# Editing a minibinder against an AraC-type DNA-binding protein

The target was an AraC-type DNA-binding protein from Psychroflexus, and the sequence used may be just one domain of it.

Target sequence: MSEKIYIKNMVCPRCISAVESILKQLHVNYKKIRLGEVDLDAKLNLSQLNKLSEKLKNQGFQLIQDHKTSLVERIKALVIDRIHYSSKLEDSSWATYLNKHLHLDYKYLSSLFSSQENMTLEHYIISQKTERVKELLVYDELSLKEIADQLDYSSSAYLSSQFKQQTGQSPTAYKQSQNKDRKSLDEI

The starting design was a helical minibinder of 68 residues, and modelling could not place it on the target with any confidence.

Starting design: QPIPPEGYYFFEALLRVFRRRTRYYLRRKGSISPEDEERILRNLYELFNKFYPGLSFEDFKKQILALQ

Structure prediction before any mutation:
């Protein structure tokens, strides 16, 4: 039976190589390794877990035993990835996106997020969208309608209302406040 | 000060955002001004510090710039 394990301090490509070496030393087969996560071919017995934990510790890593805390951290990173990093717009719901990566339903993930953070997952997503709108306004390459379409707002009017609720300013006022700073930089 | 371990997933995501935003400036403008870089870093720090308080902006900036 397959098993996922989670590893603290596995934050760079060299960390992946170090963890792969440990798994090979222990003769542990795996399907996939990503930053902070390993998909094992089979469930580890207690002896294997103890040896893995010891070797990970010796290299500055740590086997994460609190799976719920690791899931909340993964949710936060996945929201950042979709809104800020993704090179392609996905035409899928947040429920579909998070299920694709975590294999858990949205209601469970949302409830877990709220239990461990002092905000709802929905509010967190809105805050991250708002930050992305700020960035796209500064780029000045897209209309407000195009930004709304890119970030899955129902309309530019709705985006404007939510942006003002979140920031205290309209998108136009925000953009103008940023352009003043850029004019200063252009002077000699 | 190092990045707190519980924040490593979030920090890595912010590092990817930093790389994407700086790449935008390089492609469109040929360079990134120190002021624009600082603004990006401060925005990312505010996001990080909201969930993982205790790290200074200067330490956060140092960690991002060392790993970019």

A script chose the edits, and each step was built on, and compared with, the running best. Every structure here, and every gain, loss or tie, is a computational estimate rather than a measurement.

Step 1. The edits were Pro2 to Gly, in the binder's opening loop, and Leu47 to Gln, in helix 2. Without a reliable pose, neither old residue had known partners. When the pair was introduced, the predicted complex was far tighter, and this design became the running best. Gln47 hydrogen-bonded to target Gln128 and lay against Glu131, while Gly2 found no lasting contact. An amide plausibly suited that polar patch better than leucine, though the two edits were never separated.

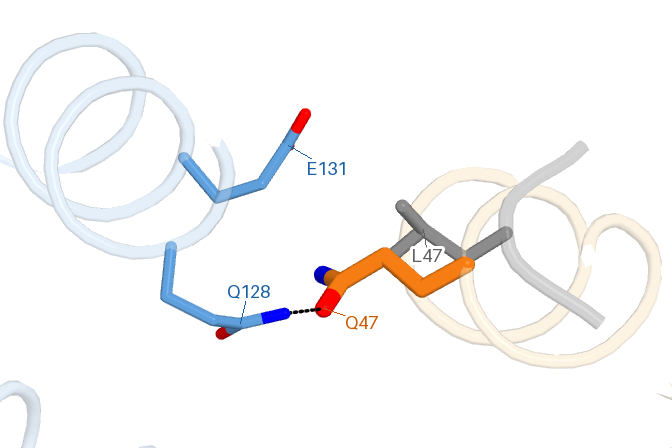
Leu47 to Gln beside target Gln128 and Glu131, with the old side chain gray, the new one orange and target residues blue. These views use one predicted model apiece and draw its polar contacts as dashes; a bond that most other predictions lack is treated as absent in the text.

Step 2. Glu6 to Asp shortened a helix 1 residue that grazed target Thr69 and Glu73, and Leu67 to Trp enlarged a helix 3 residue with no stable contact. The predicted effect on binding was strongly detrimental. The pose moved, Asp6 formed a salt bridge with target Lys8, and Trp67 stayed off the interface. Binder Leu14 lost its packing against target Ile80, so the new ion pair may have come at the expense of a better fit elsewhere.

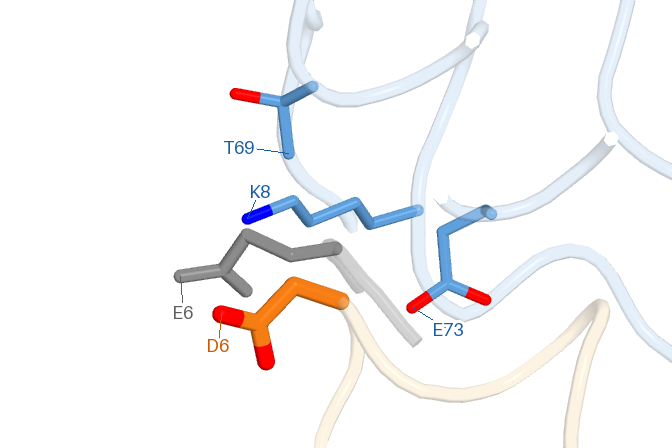
Glu6 to Asp, with target Lys8, Thr69 and Glu73.

Step 3. Ile3 to Met changed a loop residue without a regular partner. Arg16 to Met, in helix 1, replaced a residue that formed a salt bridge with target Asp81 and met Tyr85 through packing and a backbone hydrogen bond. Carrying both, the binder was predicted to interact far more weakly than the running best, and it no longer had a dependable pose. Losing the charge opposite Asp81 was the likelier cause, though it was not tested alone.

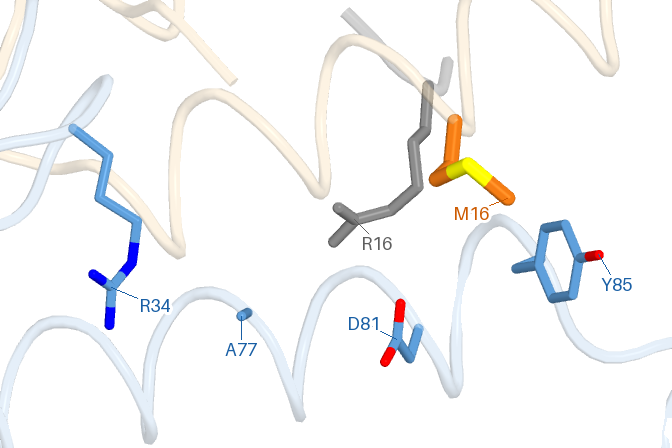
Arg16 to Met, with target Ala77, Asp81 and Tyr85.

Step 4. Arg20 to Met and Arg21 to His replaced helix 1 neighbors that both formed salt bridges with target Glu135. Arg20 also rested on target His84, hydrogen-bonded to its backbone, and sat near the like-charged Arg132. The pair was worth a look because it impaired predicted binding. Met20 packed against target His84 and Tyr85, and His21 touched Glu135 and hydrogen-bonded to Tyr139. Binder Arg39 took over pairing with Glu135, but apparently could not make up for both arginines.

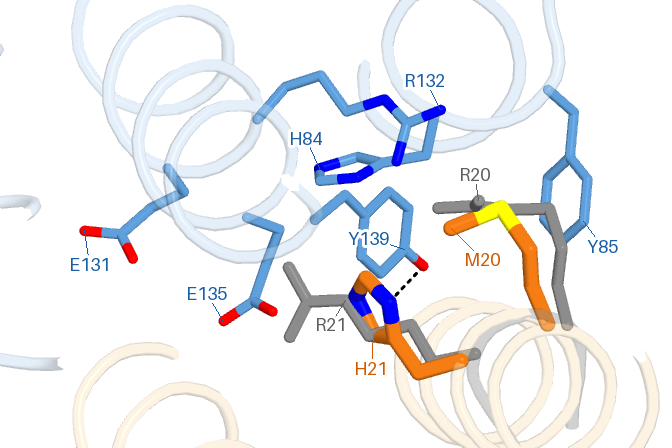
Arg20 to Met and Arg21 to His, with target His84, Tyr85, Arg132, Glu135 and Tyr139.

Step 5. The edits were Tyr24 to Gln in helix 1 and Asp36 to Thr in helix 2. Tyr24 had lain against target Tyr139 and Glu141, hydrogen-bonding to the latter, and Asp36 had paired with target Arg182. With these introduced, the modelled complex was weaker. In a shifted pose, Gln24 packed and hydrogen-bonded with Tyr139 only, and Thr36 had no partner. Either lost link, to Glu141 or Arg182, could have mattered.

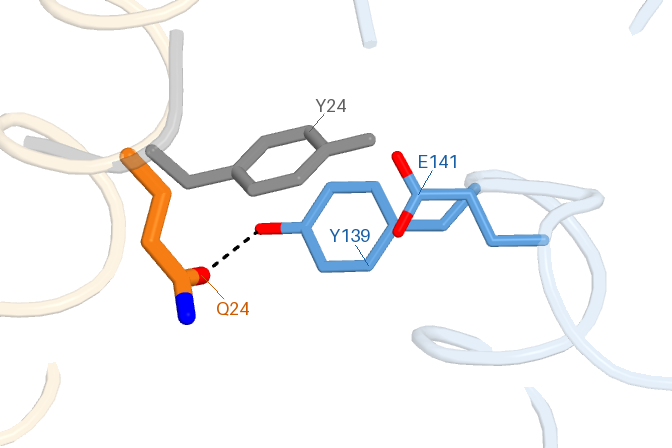
Tyr24 to Gln, with target Tyr139 and Glu141.

Step 6. Tyr24 to His put a smaller ring in place of the one contacting target Tyr139 and Glu141. The computed effect on binding was detrimental. His24 hydrogen-bonded to target Asp140 instead, and binder Arg28 lost its salt bridge with Glu141. In this setting, histidine seemed to hold that edge of the site less well.

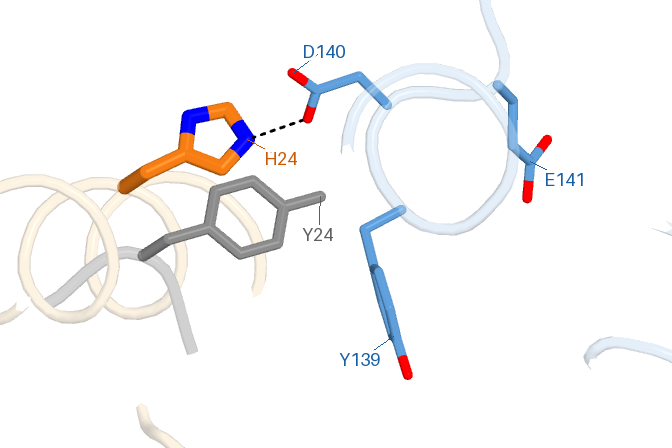
Tyr24 to His, with target Tyr139, Asp140 and Glu141.

Step 7. Arg21 to Lys kept the positive charge that paired with target Glu135, and Leu67 to Ala trimmed a helix 3 residue away from the interface. Carrying these edits, the binder had a much weaker predicted interaction, and its placement became uncertain. Lysine lacks arginine's broad hydrogen-bonding head, and a smaller residue at 67 might have loosened the binder's own fold. This step could not tell those explanations apart.

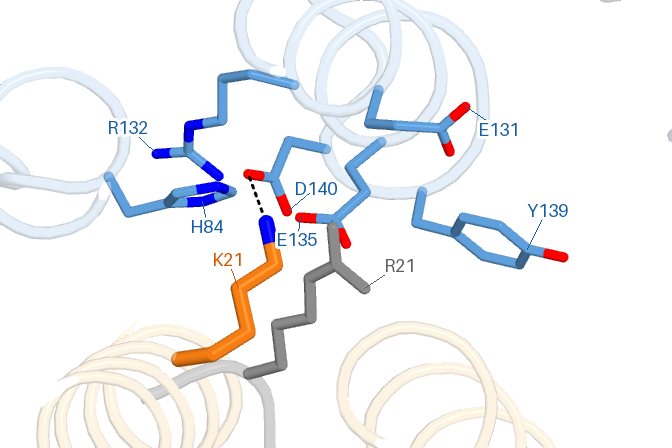
Arg21 to Lys, with target Glu131, Glu135 and Tyr139.

Step 8. Pro5 to Ala changed a residue at the start of helix 1 that leaned on target Lys8 and Ile64. It deserved a look because it improved predicted binding, giving a new running best. Ala5 held no steady contact itself, but binder Gly7, Tyr8 and Tyr9 gained backbone hydrogen bonds to target Glu73. Removing the rigid proline may have let the first turn of the helix offer its free NH groups to that carboxylate.

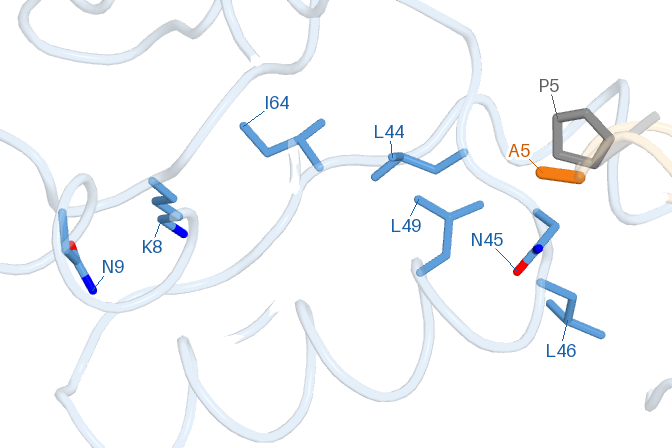
Pro5 to Ala, with target Lys8, Leu49 and Ile64.

Step 9. Asp36 to Thr came with Tyr52 to Ile, in the loop after helix 2. Asp36 by now had no regular partner, whereas Tyr52 packed against target Lys76 and hydrogen-bonded to it. When both were introduced, the predicted complex was far weaker. Neither new residue kept a contact. Suspicion fell mainly on position 52, since isoleucine has neither tyrosine's reach nor its hydroxyl.

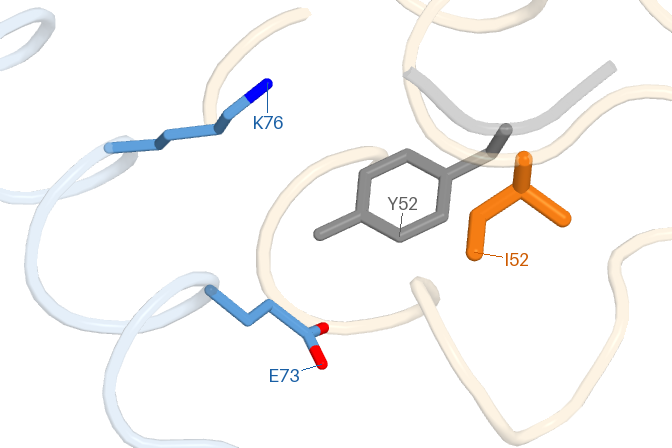
Tyr52 to Ile, with target Glu73 and Lys76.

Step 10. Tyr24 to His was tried on the design containing Ala5, where the tyrosine still contacted target Tyr139 and Glu141. Its predicted effect on binding was strongly detrimental. His24 lay against Tyr139 but had no hydrogen bond to Glu141, a loss that may have contributed.

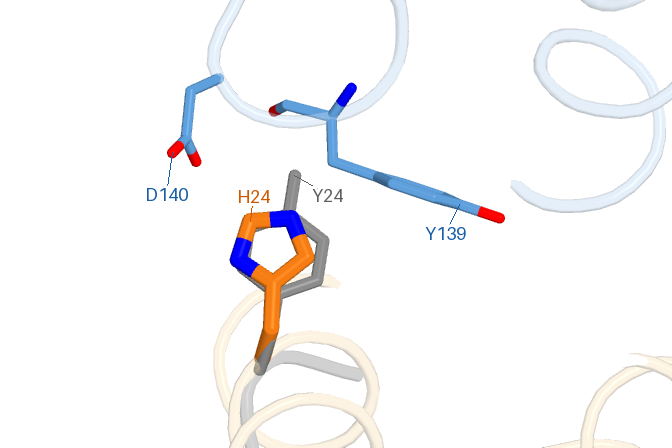
Tyr24 to His, with target Tyr139 and Asp140 and the old binder laid onto the new pose.

Step 11. Gly7 to Ala was combined with Tyr24 to His. The backbone of Gly7 had hydrogen-bonded to target Glu73, and Tyr24 had engaged Tyr139 and Glu141. Carrying both, the binder formed a stronger predicted interaction and became the running best. His24 again touched just Tyr139, and Ala7 only brushed Glu73. The backbone bonds to Glu73 disappeared, while binder Tyr52 gained a hydrogen bond to it. Ala7 was the only difference from step 10, so it earned the credit in this background. The contacts did not explain the gain well, but alanine may have steadied helix 1 relative to flexible glycine.

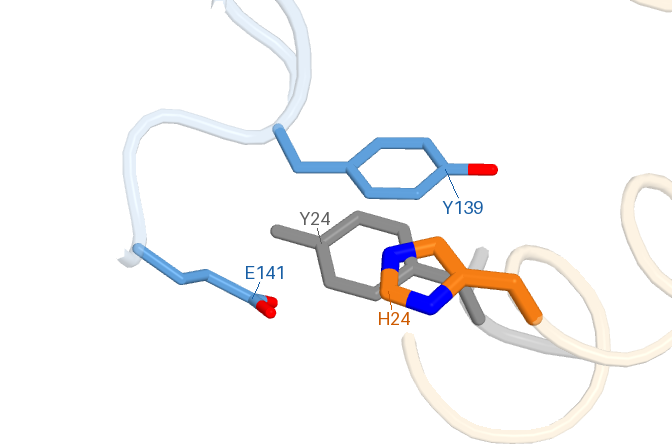
Tyr24 to His, with target Tyr139 and Glu141.

Step 12. Glu6 to Ala cut back a side chain that rested on target Thr69. This one merited attention because it badly impaired predicted binding. Ala6 only skimmed target Thr69 and Glu73, and farther along the helix, binder Arg20 lost its Glu135 salt bridge and His24 left Tyr139. The longer glutamate may have helped seat the entire helix.

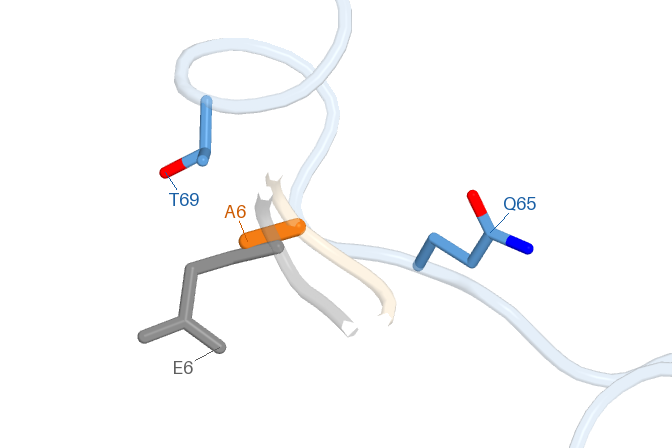
Glu6 to Ala, with target Gln65 and Thr69.

Step 13. Lys29 to Asn altered the far end of helix 1, where the lysine made only glancing contact with target Asp186. With it introduced, the modelled complex was far weaker. Asn29 had no partner, and binder Arg28 lost its salt bridge to target Glu141. Less positive charge near these acids, or asparagine's poorer fit in a helix, might have been responsible, since the lysine's own contact seemed too slight to explain the drop.

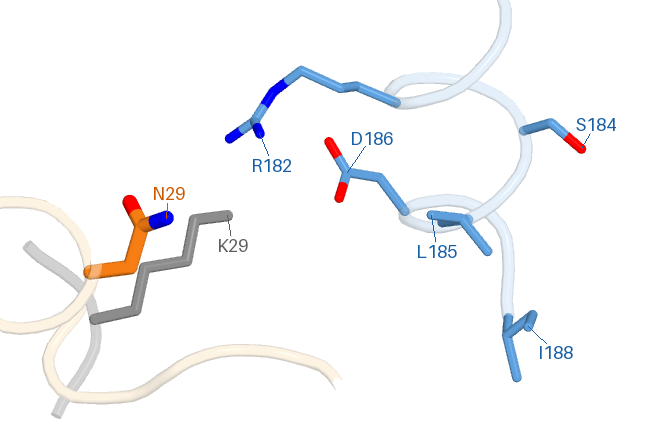
Lys29 to Asn, with target Arg182 and Asp186.

Step 14. Tyr8 to Ser, in helix 1, and Gln68 to Ser, at the binder's C-terminus, replaced residues without stable target contacts. The predicted effect on binding was about neutral, and the edits were not kept. Ser8 grazed target Leu46 and Gln65, and Ser68 stayed free. Binder Ile3 gained a backbone hydrogen bond with target Leu46 and Ala5 packed against Leu49, with no evident benefit.

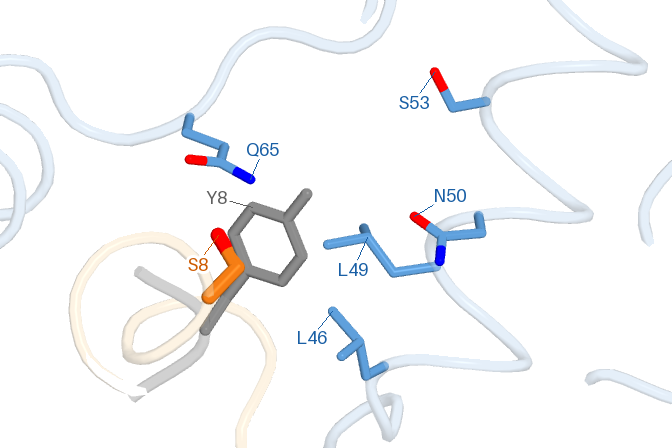
Tyr8 to Ser, with target Leu46, Leu49 and Gln65.

Step 15. Glu6 to Ala was paired with Ile32 to Leu. Glu6 had rested on target Thr69, and Ile32 sat in a loop away from the target. Carrying the pair, the binder was expected to interact far more weakly than the running best. The pose moved, Ala6 scarcely reached Thr69, Leu32 touched nothing, and binder Arg20 no longer packed against target His84. Given step 12, Ala6 was probably enough to explain this.

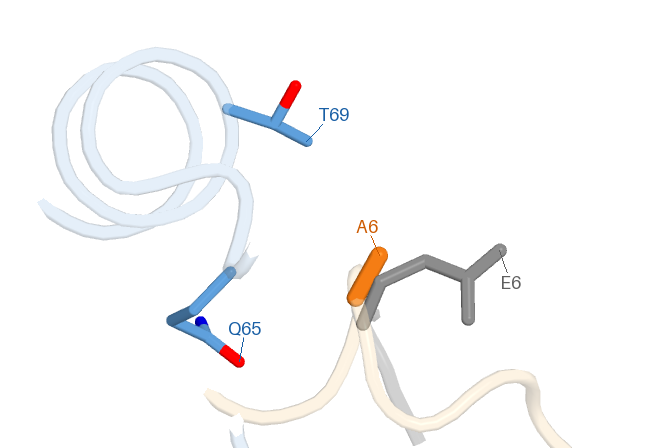
Glu6 to Ala, with target Gln65 and Thr69.

Step 16. Gln63 to Asn shortened a helix 3 residue with no lasting target contact. It was worth a look because it left predicted binding about where it was, and the running best stood. Asn63 also made no contact, consistent with a position outside the interface.

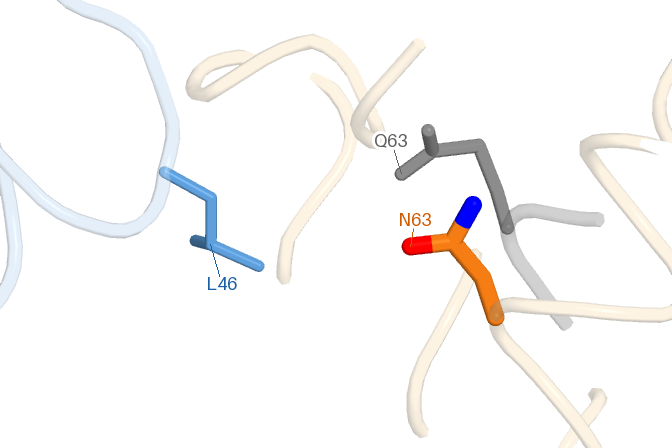
Gln63 to Asn, with target Leu46.

Step 17. Ala5 to Ile enlarged a residue that lightly touched target Leu49. When it was introduced, the predicted complex was weaker. Ile5 merely brushed target Lys8, so the added bulk bought no real packing. With both proline and isoleucine faring worse than alanine, the position seemed to favor a small residue at ease in a helix.

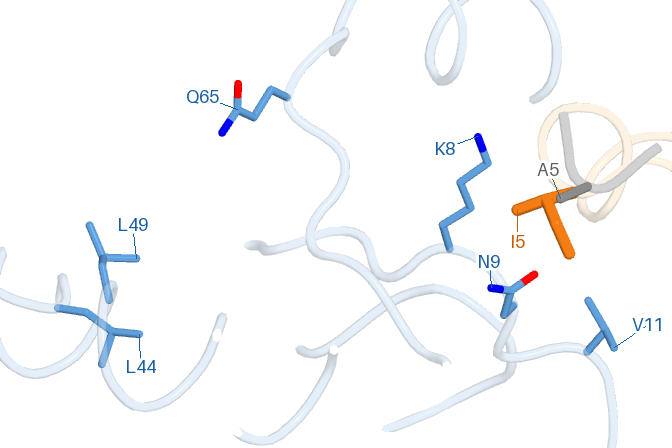
Ala5 to Ile, with target Lys8 and Leu49.

Step 18. Tyr52 to Asn replaced a ring that packed against target Glu73 and hydrogen-bonded to it. The computed effect on binding was detrimental. Asn52 had no steady contact, and new links from binder Tyr25 to target Arg182 did not compensate. Like isoleucine earlier, asparagine was probably too short to reach the target from this loop.

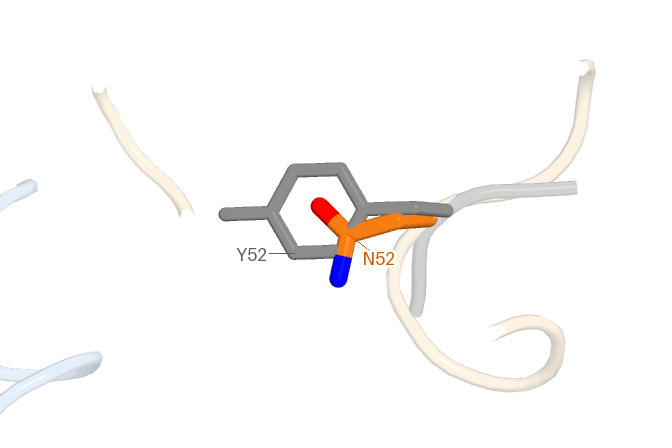
Tyr52 to Asn, with the old binder laid onto the new pose and no target residue close enough to draw.

The overall best was the design from step 11, carrying Pro2 to Gly, Pro5 to Ala, Gly7 to Ala, Tyr24 to His and Leu47 to Gln. It was predicted to bind far better than the start, with a confidently modelled interface.

Final design: QGIPAEAYYFFEALLRVFRRRTRHYLRRKGSISPEDEERILRNLYEQFNKFYPGLSFEDFKKQILALQ

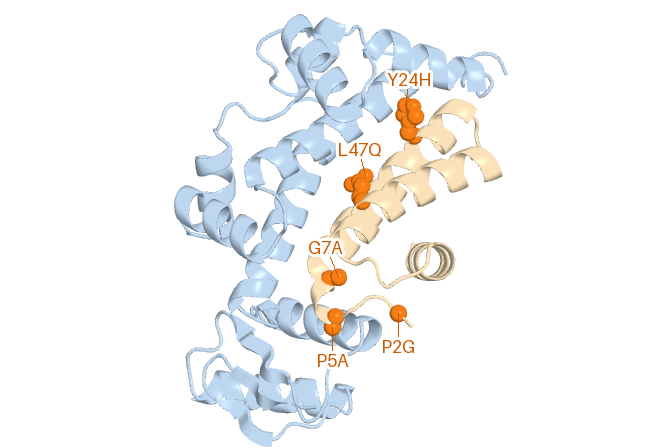
The final complex, with the target pale blue, the binder pale orange and side chains that differ from the start as orange spheres.

The predictions favored a binder whose helix 1 offered a nonpolar face followed by positive charges. Binder Tyr9, Phe10, Ala13, Leu14 and Val17 covered the target helix from Glu73 to His84, gathering around Ile80, although none was edited. Arginines then met the target's acids: Arg16 with Asp81, Arg20 and Arg21 with Glu135, and Arg28 with Glu141. From helix 2, the amides of Asn43 and Gln47 hydrogen-bonded to target Glu131 and Gln128, while Phe51 packed among target Lys76, Glu117, Met119 and Tyr124.

Around that core, the predictions favored alanine at binder positions 5 and 7, glutamate at 6, lysine at 29 and tyrosine at 52. Position 24 suited a ring against target Tyr139, but histidine lost to tyrosine unless Ala7 came with it. They argued against shortening Glu6, Lys29 or Tyr52, adding bulk at position 5, and replacing the arginines at 16, 20 and 21, though those arginines were only changed in double edits. The modest changes at binder positions 8, 63 and 68 were predicted to be tolerated but offered no gain.